Shaping a minibinder against a CPCC domain protein

The target is a cysteine-rich CPCC domain-containing protein from Oerskovia douganii, and the sequence used here may be a single domain of it.

Target sequence: MTVGSARPENFPCPCCGYLVFESRPGSQSICPVCFWEDDEMQLRWPLLAGCSNKVSLVEAQANYQLLGASEERFLTKVRIAEKCESRSPGWRVIDLSRDIFEATLESWRPWPKDRVVLYWWTPQFWNLHPRLD

The binder is a helical miniprotein of 68 residues.

Starting design: QLSEEEQVDEIAEALIRAEPNLFPEDGRFSRRETRKRLRYIRRVARVFLRHGLTAEQSFRLYNDRLTN

The two are predicted to dock like this:
């Protein structure tokens, strides 16, 4: 058993996939690579715009792929990921034809105790039930 | 019948009730930080209104987020 040799695991920015956040979803930290702000509402509802980020997560991902930032206005603020900043294994942009998200905010499912189940690209993704139809 | 802004006010008040630590009485947040928090809460309230939530529904959604 190693002591003091492991670094705290970083968590992925859902817009760019890089392991830049020091805590689970909801920190309101700003990703230094793409400038997405860590808002758990917009992670749970990726088409939701206007909370911490003016654009939805889906739009932010498209902007990052095309321009290199979550929004064009942040192009002077962002940077390329450092070599020590890996992408989360298996990370990919949201595919709305494949990934199932709640349709409305009126869904009153309890928030998950561990927010990492909101990561759509992982096998722990909590909305797997619609995929078993 | 409530105007749009009155409905935003009701939702914003509900969100503040759901998250009591937003505006602590001990003054640990600066005036600038407090204004940012108010602006954020009203922005979220407007989003919730646009998506058809009542103040009661908004309270439950927001409170559940904070208690889980």

The site is built mostly from target loops. One stretch runs from Trp45 through Leu48 to Ser52, and another from Thr104 to Lys113, taking in Leu105 and Trp111. Target helices add Glu40, Met41 and Arg115. The binder meets this surface mainly with its second helix, which lies along target residues 48 to 52 and Leu105, and its third, which reaches Trp45, Glu40 and the region around Trp111.

All structures and binding effects described here come from computation, not from experiments at the bench. Each design makes one substitution in the baseline, the best design so far, which at first is the starting sequence.

1. Tryptophan in place of the binder's Phe48 makes a far poorer predicted binder. In the baseline, this second-helix phenylalanine rests against the target's Met41 and Leu105, both hydrophobic. The variant cannot be placed reliably on the target, so there are no new contacts to read. Tryptophan is also aromatic, but its double ring may be too large for the space.

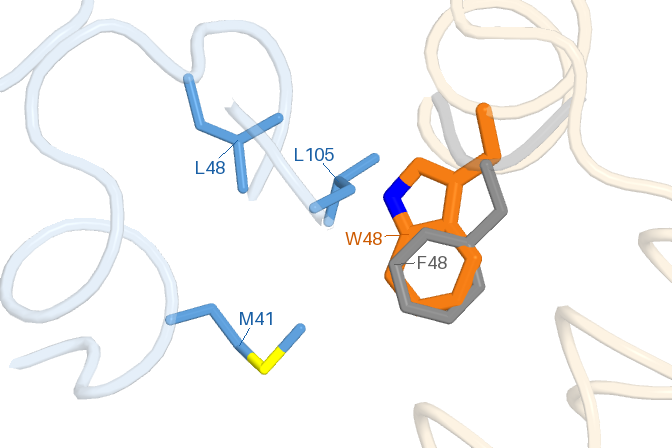
Tryptophan in place of Phe48, with the old side chain in gray, the new one in orange and the target's Met41, Leu48 and Leu105 in blue. In every panel, a dashed line is a polar contact in that particular model; the text follows the consensus of the predictions, so the two can differ.

2. With phenylalanine in place of Asn68, the binder's last residue, the design is a poorer predicted binder. The asparagine lies against the target's Trp111 and hydrogen bonds through its backbone to Arg115, whereas the phenylalanine only grazes Lys113. The binder's Leu61 picks up target Met41, but its Asp64 and Arg65 lose their packing with Pro110 and Glu40. A bulky ring seems to unsettle this end of the interface.

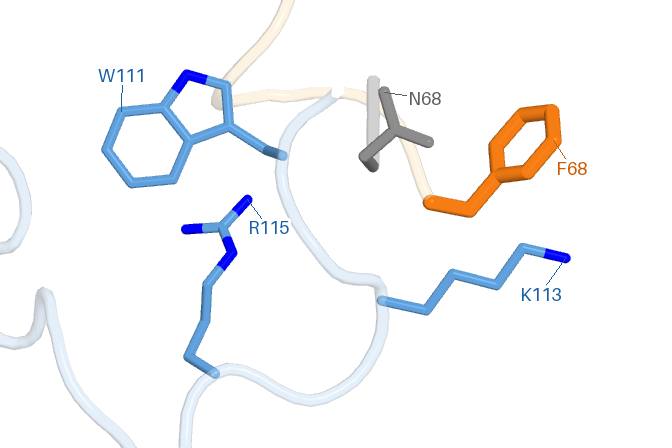
Phenylalanine in place of Asn68, beside target Trp111, Lys113 and Arg115.

3. Putting tryptophan in place of Val44, in the second helix, gives a poorer predicted binder. The valine just brushes the target's Cys51, and the tryptophan reaches Met41. Meanwhile the binder's Tyr40 comes away from target Ser52, and its Val47 from Gly50. The large ring probably props the helix off the loop, so a new contact costs existing ones.

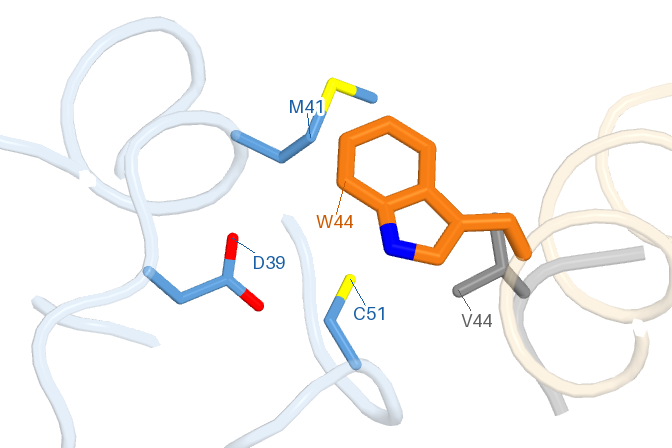
Tryptophan in place of Val44, with target Asp39, Met41 and Cys51.

4. Glutamine in place of Thr67 leaves predicted binding about where it was. Near the end of the third helix, the threonine makes only glancing contact with the target's Lys113, and the glutamine has no consistent partner. Exchanging polar residues at the rim appears to matter little, and the baseline keeps threonine.

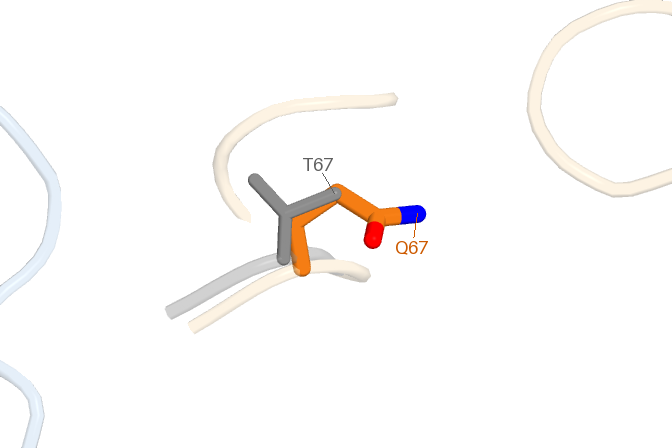
Phrased as a close-up, glutamine in place of Thr67 has no target residue near enough to draw.

5. A design with phenylalanine in place of Arg43 is a much poorer predicted binder. From the second helix, the arginine lies over the target's Gly50 and hydrogen bonds to the backbone of Cys51. Phenylalanine has no group that can donate such a bond, and the variant finds no dependable position on the target. Exposed loop backbone offers polar atoms, which a plain ring would cover without satisfying.

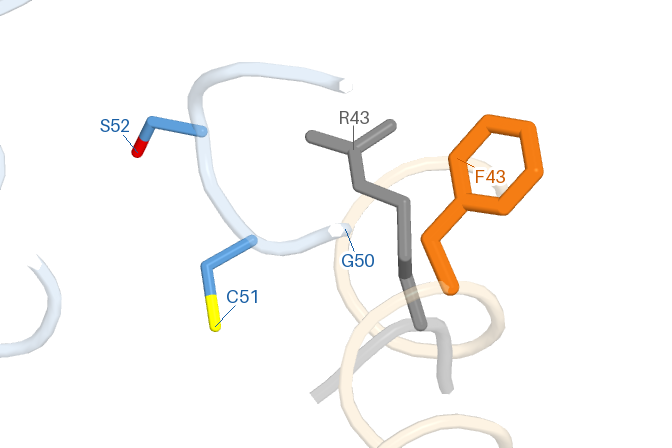
Phenylalanine in place of Arg43, next to target Gly50, Cys51 and Ser52.

6. Isoleucine in place of Arg43 also yields a far poorer predicted binder. The modelled complex is too uncertain to show what becomes of the contacts with target Gly50 and Cys51. Isoleucine is nonpolar like phenylalanine but smaller, which suggests that ring bulk alone does not explain the previous result.

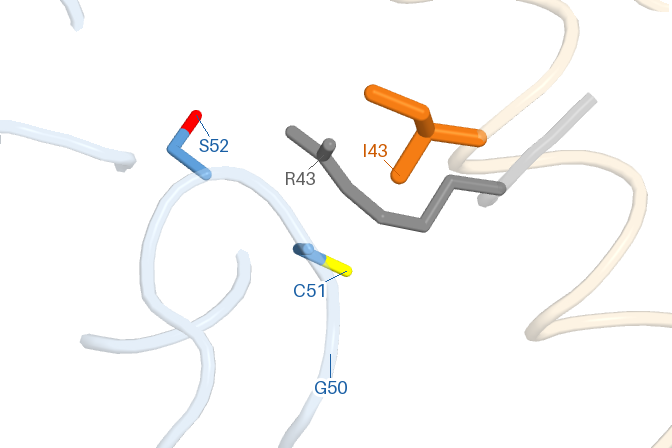
Isoleucine in place of Arg43, shown with target Gly50, Cys51 and Ser52.

7. Threonine in place of Arg43 makes the design a much poorer predicted binder, again without a trustworthy placement. Its hydroxyl can form hydrogen bonds, but it sits close to the helix and is unlikely to reach the backbone of target Cys51. Being polar is apparently not enough.

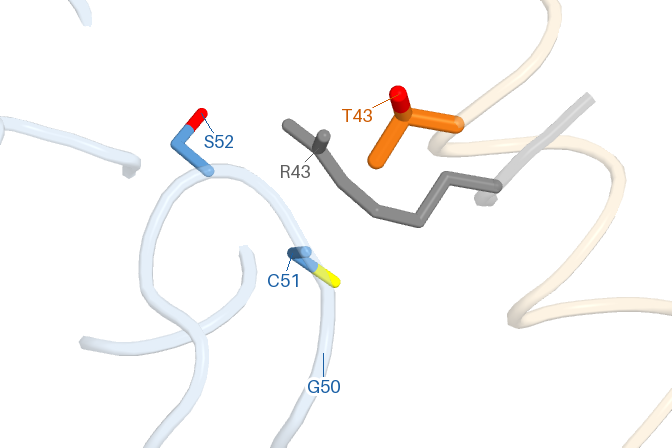
Threonine in place of Arg43, near target Gly50, Cys51 and Ser52.

8. Glycine in place of Tyr40 results in a poorer predicted binder. The second-helix tyrosine leans on the target's Ser52, while glycine has no lasting contact, and the binder's Val47 also loses target Leu48. Two contacts appear elsewhere, a hydrogen bond from binder Gln57 to target Glu106 and packing of binder Leu61 on Met41, but they do not compensate. Glycine's flexibility may also weaken the helix.

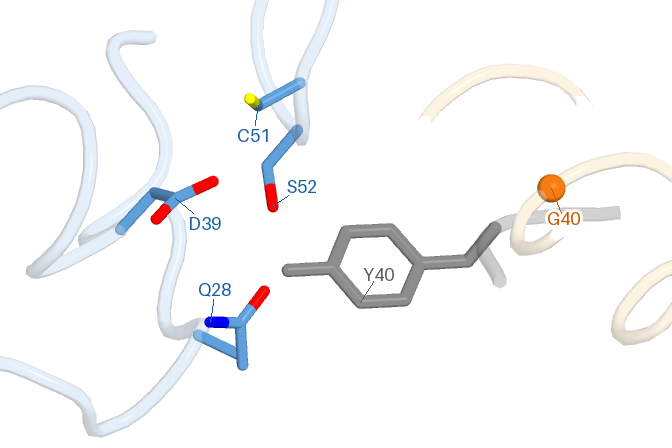
Glycine in place of Tyr40, with target Gln28, Asp39, Cys51 and Ser52.

9. With tyrosine in place of Arg65, the design is neither a better nor a poorer predicted binder. This third-helix arginine nestles against the target's Glu40, Met41 and Trp111, forms a salt bridge with Glu40 and hydrogen bonds through its backbone to Arg115. Tyrosine keeps everything but the salt bridge, so packing may count for more here than charge. Arginine stays in the baseline.

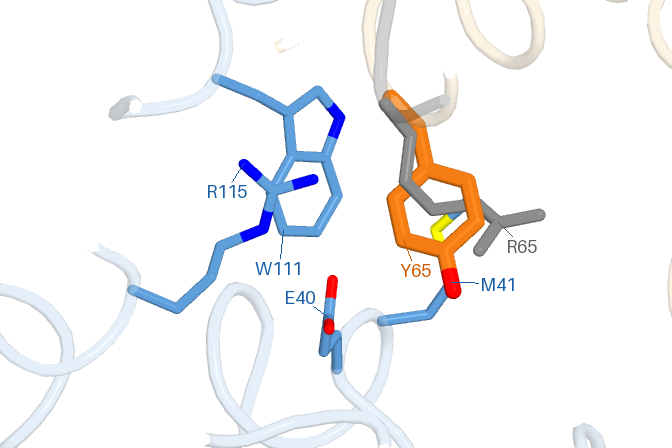
Tyrosine in place of Arg65, among target Glu40, Met41, Trp111 and Arg115.

10. Tyrosine in place of Arg43 produces a far poorer predicted binder. The ring still covers the target's Gly50, but the hydrogen bond to Cys51 is gone. The damage spreads along the helix: binder Tyr40 leaves target Ser52, and binder Val47 and His51 both leave Leu48. Every replacement tried at position 43 fares badly, which suggests that arginine's long, flexible reach and hydrogen-bonding tip together hold the helix against the loop.

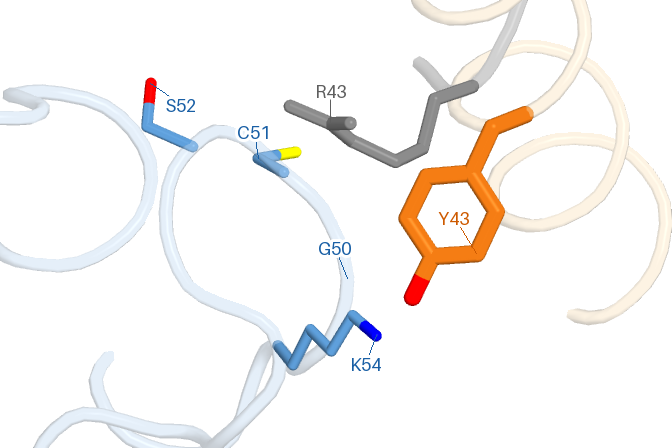
Tyrosine in place of Arg43, alongside target Gly50, Cys51, Ser52 and Lys54.

11. Leucine in place of Tyr40 is a much poorer predicted binder than the baseline. The tyrosine's contact with target Ser52 gives way to a complex with no reliable arrangement. Leucine suits helices well, so helix stability cannot easily account for both this result and glycine's. The broad ring or its hydroxyl may fit this polar patch, though the contacts do not explain why leucine fares worse than glycine.

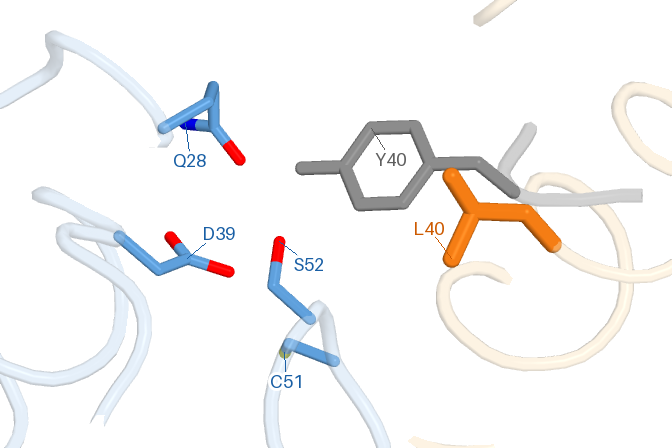
Leucine in place of Tyr40, with target Gln28, Asp39, Cys51 and Ser52.

12. Aspartate in place of Val47 leads to a far poorer predicted binder. The valine, in the second helix, fits against the target's Leu48, Gly50 and Cys51, and without it no convincing complex emerges. A likely reason is that a negative charge must shed its water to enter this spot and finds no positive partner among those residues.

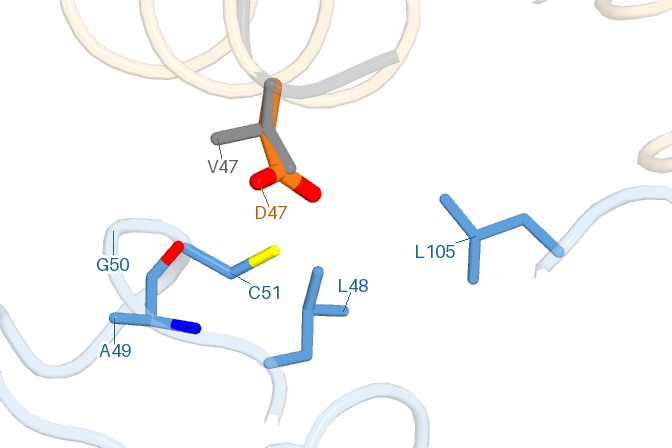
Aspartate in place of Val47, laid onto the baseline's pose, with target Leu48, Ala49, Gly50, Cys51 and Leu105.

13. Histidine in place of Arg60 makes a predicted binder on a par with the baseline. The third-helix arginine lies against the target's Trp108, while the histidine makes no persistent contact, and binder Arg65 loses its packing with Met41. Arginine against tryptophan can be a favorable pairing, but this one appears dispensable. The substitution is not kept.

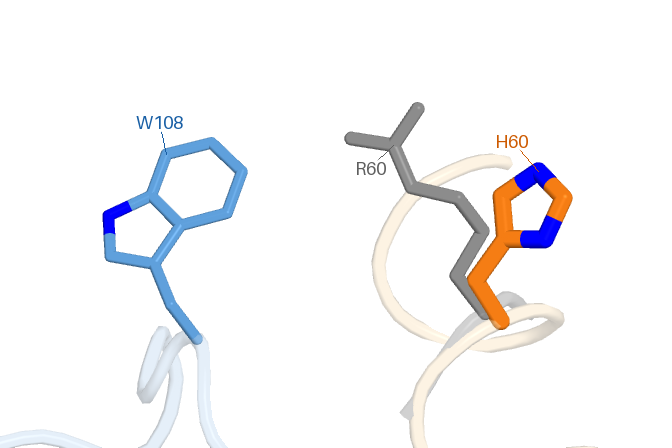
Histidine in place of Arg60, beside target Trp108.

14. Phenylalanine in place of Leu61 gives a better predicted binder. From the third helix, leucine reaches the target's Trp45, and phenylalanine reaches both Trp45 and Leu105. The binder's His51 gains target Thr104, while its Leu53 and Asp64 give up packing with Leu105 and Pro110. The longer, flat side chain probably helps by spanning hydrophobic residues from two separate target loops. This design becomes the baseline.

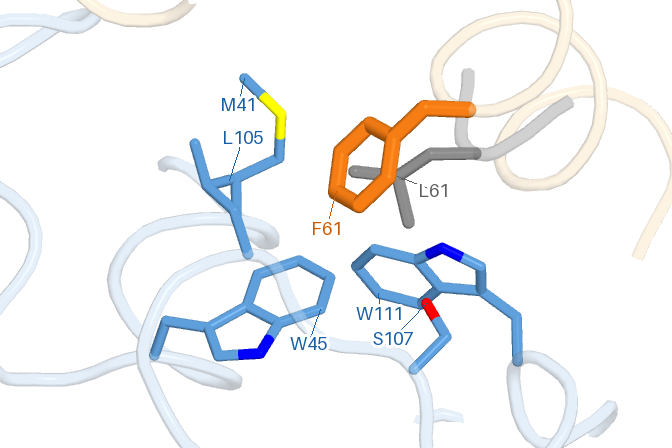
Phenylalanine in place of Leu61, with target Met41, Trp45, Leu105, Ser107 and Trp111.

15. Tryptophan in place of the new Phe61 makes a poorer predicted binder. It holds on to the target's Leu105 but loses Trp45. Leucine and tryptophan each engage only one side of this patch, so phenylalanine seems to have the size and shape to bridge it, and it stays.

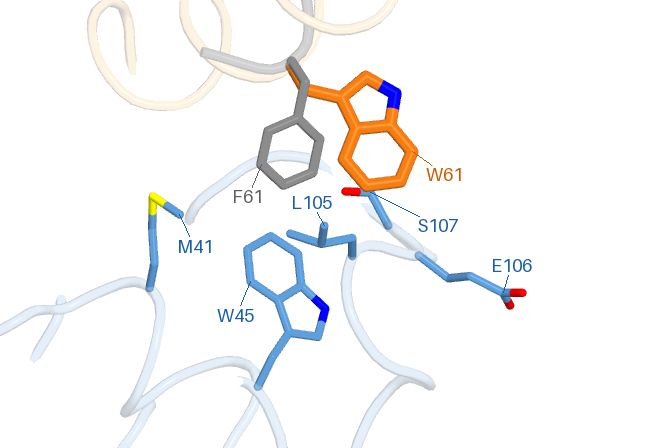
Tryptophan in place of Phe61, near target Met41, Trp45, Leu105, Glu106 and Ser107.

16. Glycine in place of Tyr40, this time with Phe61 present, is a far poorer predicted binder. The ring that met target Ser52 is removed, and the variant has no credible placement. The drop is larger than in design 8, for reasons the contacts do not reveal, but the gain at position 61 does not appear to make the tyrosine expendable.

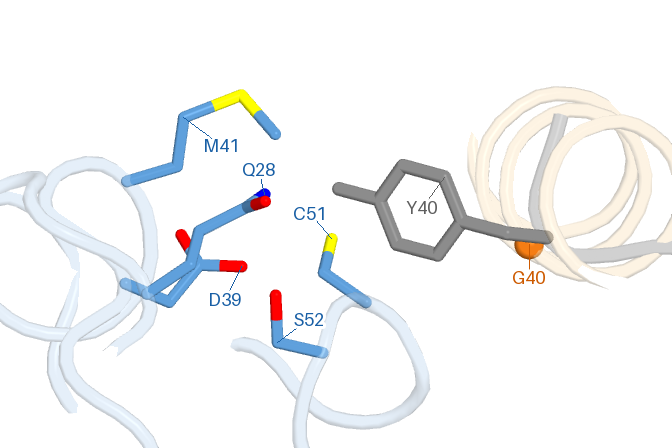
Glycine in place of Tyr40, laid onto the baseline's pose, with target Gln28, Asp39, Met41, Cys51 and Ser52.

17. With arginine in place of Asn63, the design is a better predicted binder. Neither residue at this third-helix position keeps in touch with the target, so the contacts do not explain the gain. Arginine favors helices more than asparagine does and might steady the segment carrying binder Phe61 and Arg65, but that is conjecture. The baseline now includes both Phe61 and Arg63.

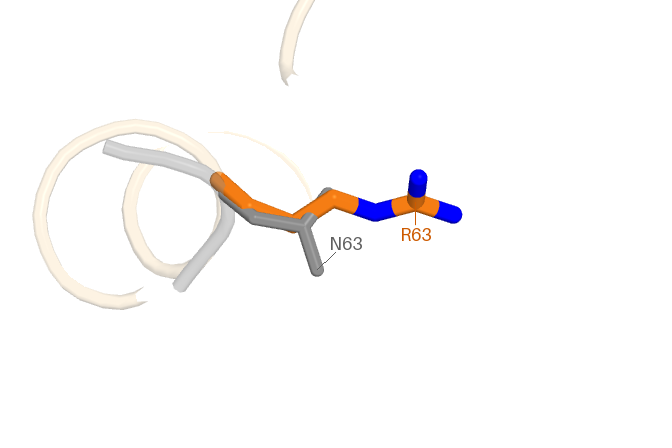
Arginine in place of Asn63, with no target residue close enough to be drawn.

18. Methionine in place of Arg65 leaves the predicted strength of binding essentially unchanged. The salt bridge to the target's Glu40 disappears, but methionine rests against Glu40, Met41 and Trp111 and keeps the backbone hydrogen bond to Arg115. Binder Asp64 also gains packing and a hydrogen bond with Trp111. As with tyrosine, a long uncharged side chain seems able to do the job. The baseline retains arginine.

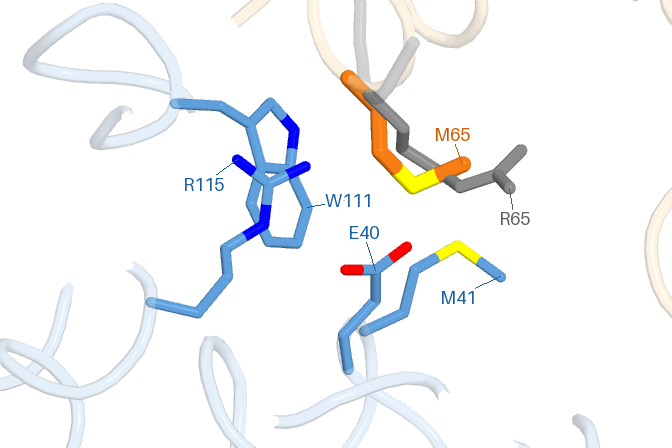
Methionine in place of Arg65, among target Glu40, Met41, Trp111 and Arg115.

19. Asparagine in place of Phe48 makes a much poorer predicted binder, with no well-defined complex. A short polar amide is ill suited to replace a ring lying against the target's Met41 and Leu105. Taken with the tryptophan result, this suggests that the position needs both hydrophobic character and a close fit.

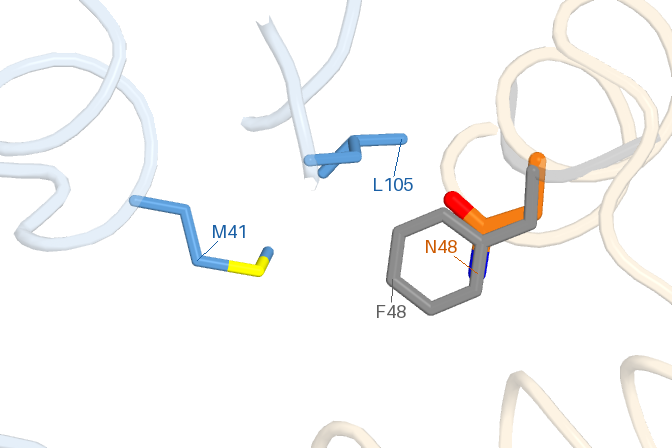
Asparagine in place of Phe48, laid onto the baseline's pose, with target Met41 and Leu105.

The best design overall is design 17, which carries phenylalanine in place of Leu61 and arginine in place of Asn63. It is a far better predicted binder than the starting design, and its interface is modelled with confidence.

Final design: QLSEEEQVDEIAEALIRAEPNLFPEDGRFSRRETRKRLRYIRRVARVFLRHGLTAEQSFRFYRDRLTN

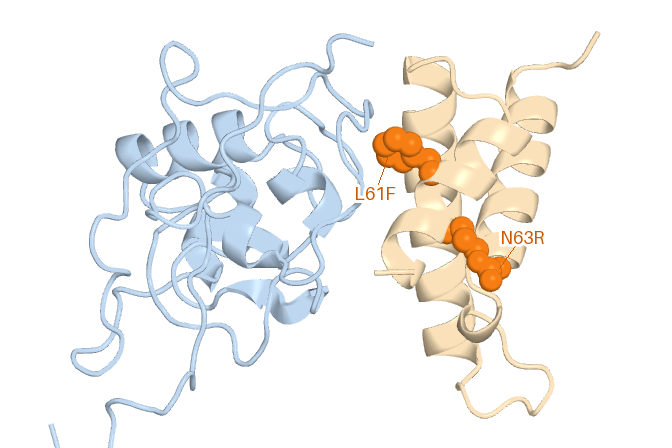
The whole final complex, with the target in pale blue, the binder in pale orange and the side chains that differ from the start as orange spheres.

The predictions favor a hydrophobic center on the target's Met41, Trp45 and Leu105, served by phenylalanines at binder positions 48 and 61. In the final model, binder Val44 and Tyr62 also touch Met41, and His51 meets Thr104 and Leu105. Along the target loop from Gly50 to Ser52, they favor tyrosine at binder position 40, arginine at 43 to hydrogen bond with the Cys51 backbone, and compact nonpolar valines at 44 and 47.

The binder's far end is more forgiving in these models. Position 65 accepts arginine, tyrosine or methionine, each long enough to lie against the target's Met41 and Trp111, while the substitutions tried at 60 and 67 make little difference. Arginine is preferred to asparagine at 63, despite making no steady contact. The predictions argue against tryptophan at 44, 48 or 61, phenylalanine at 68, aspartate at 47, asparagine at 48, and giving up either Tyr40 or Arg43.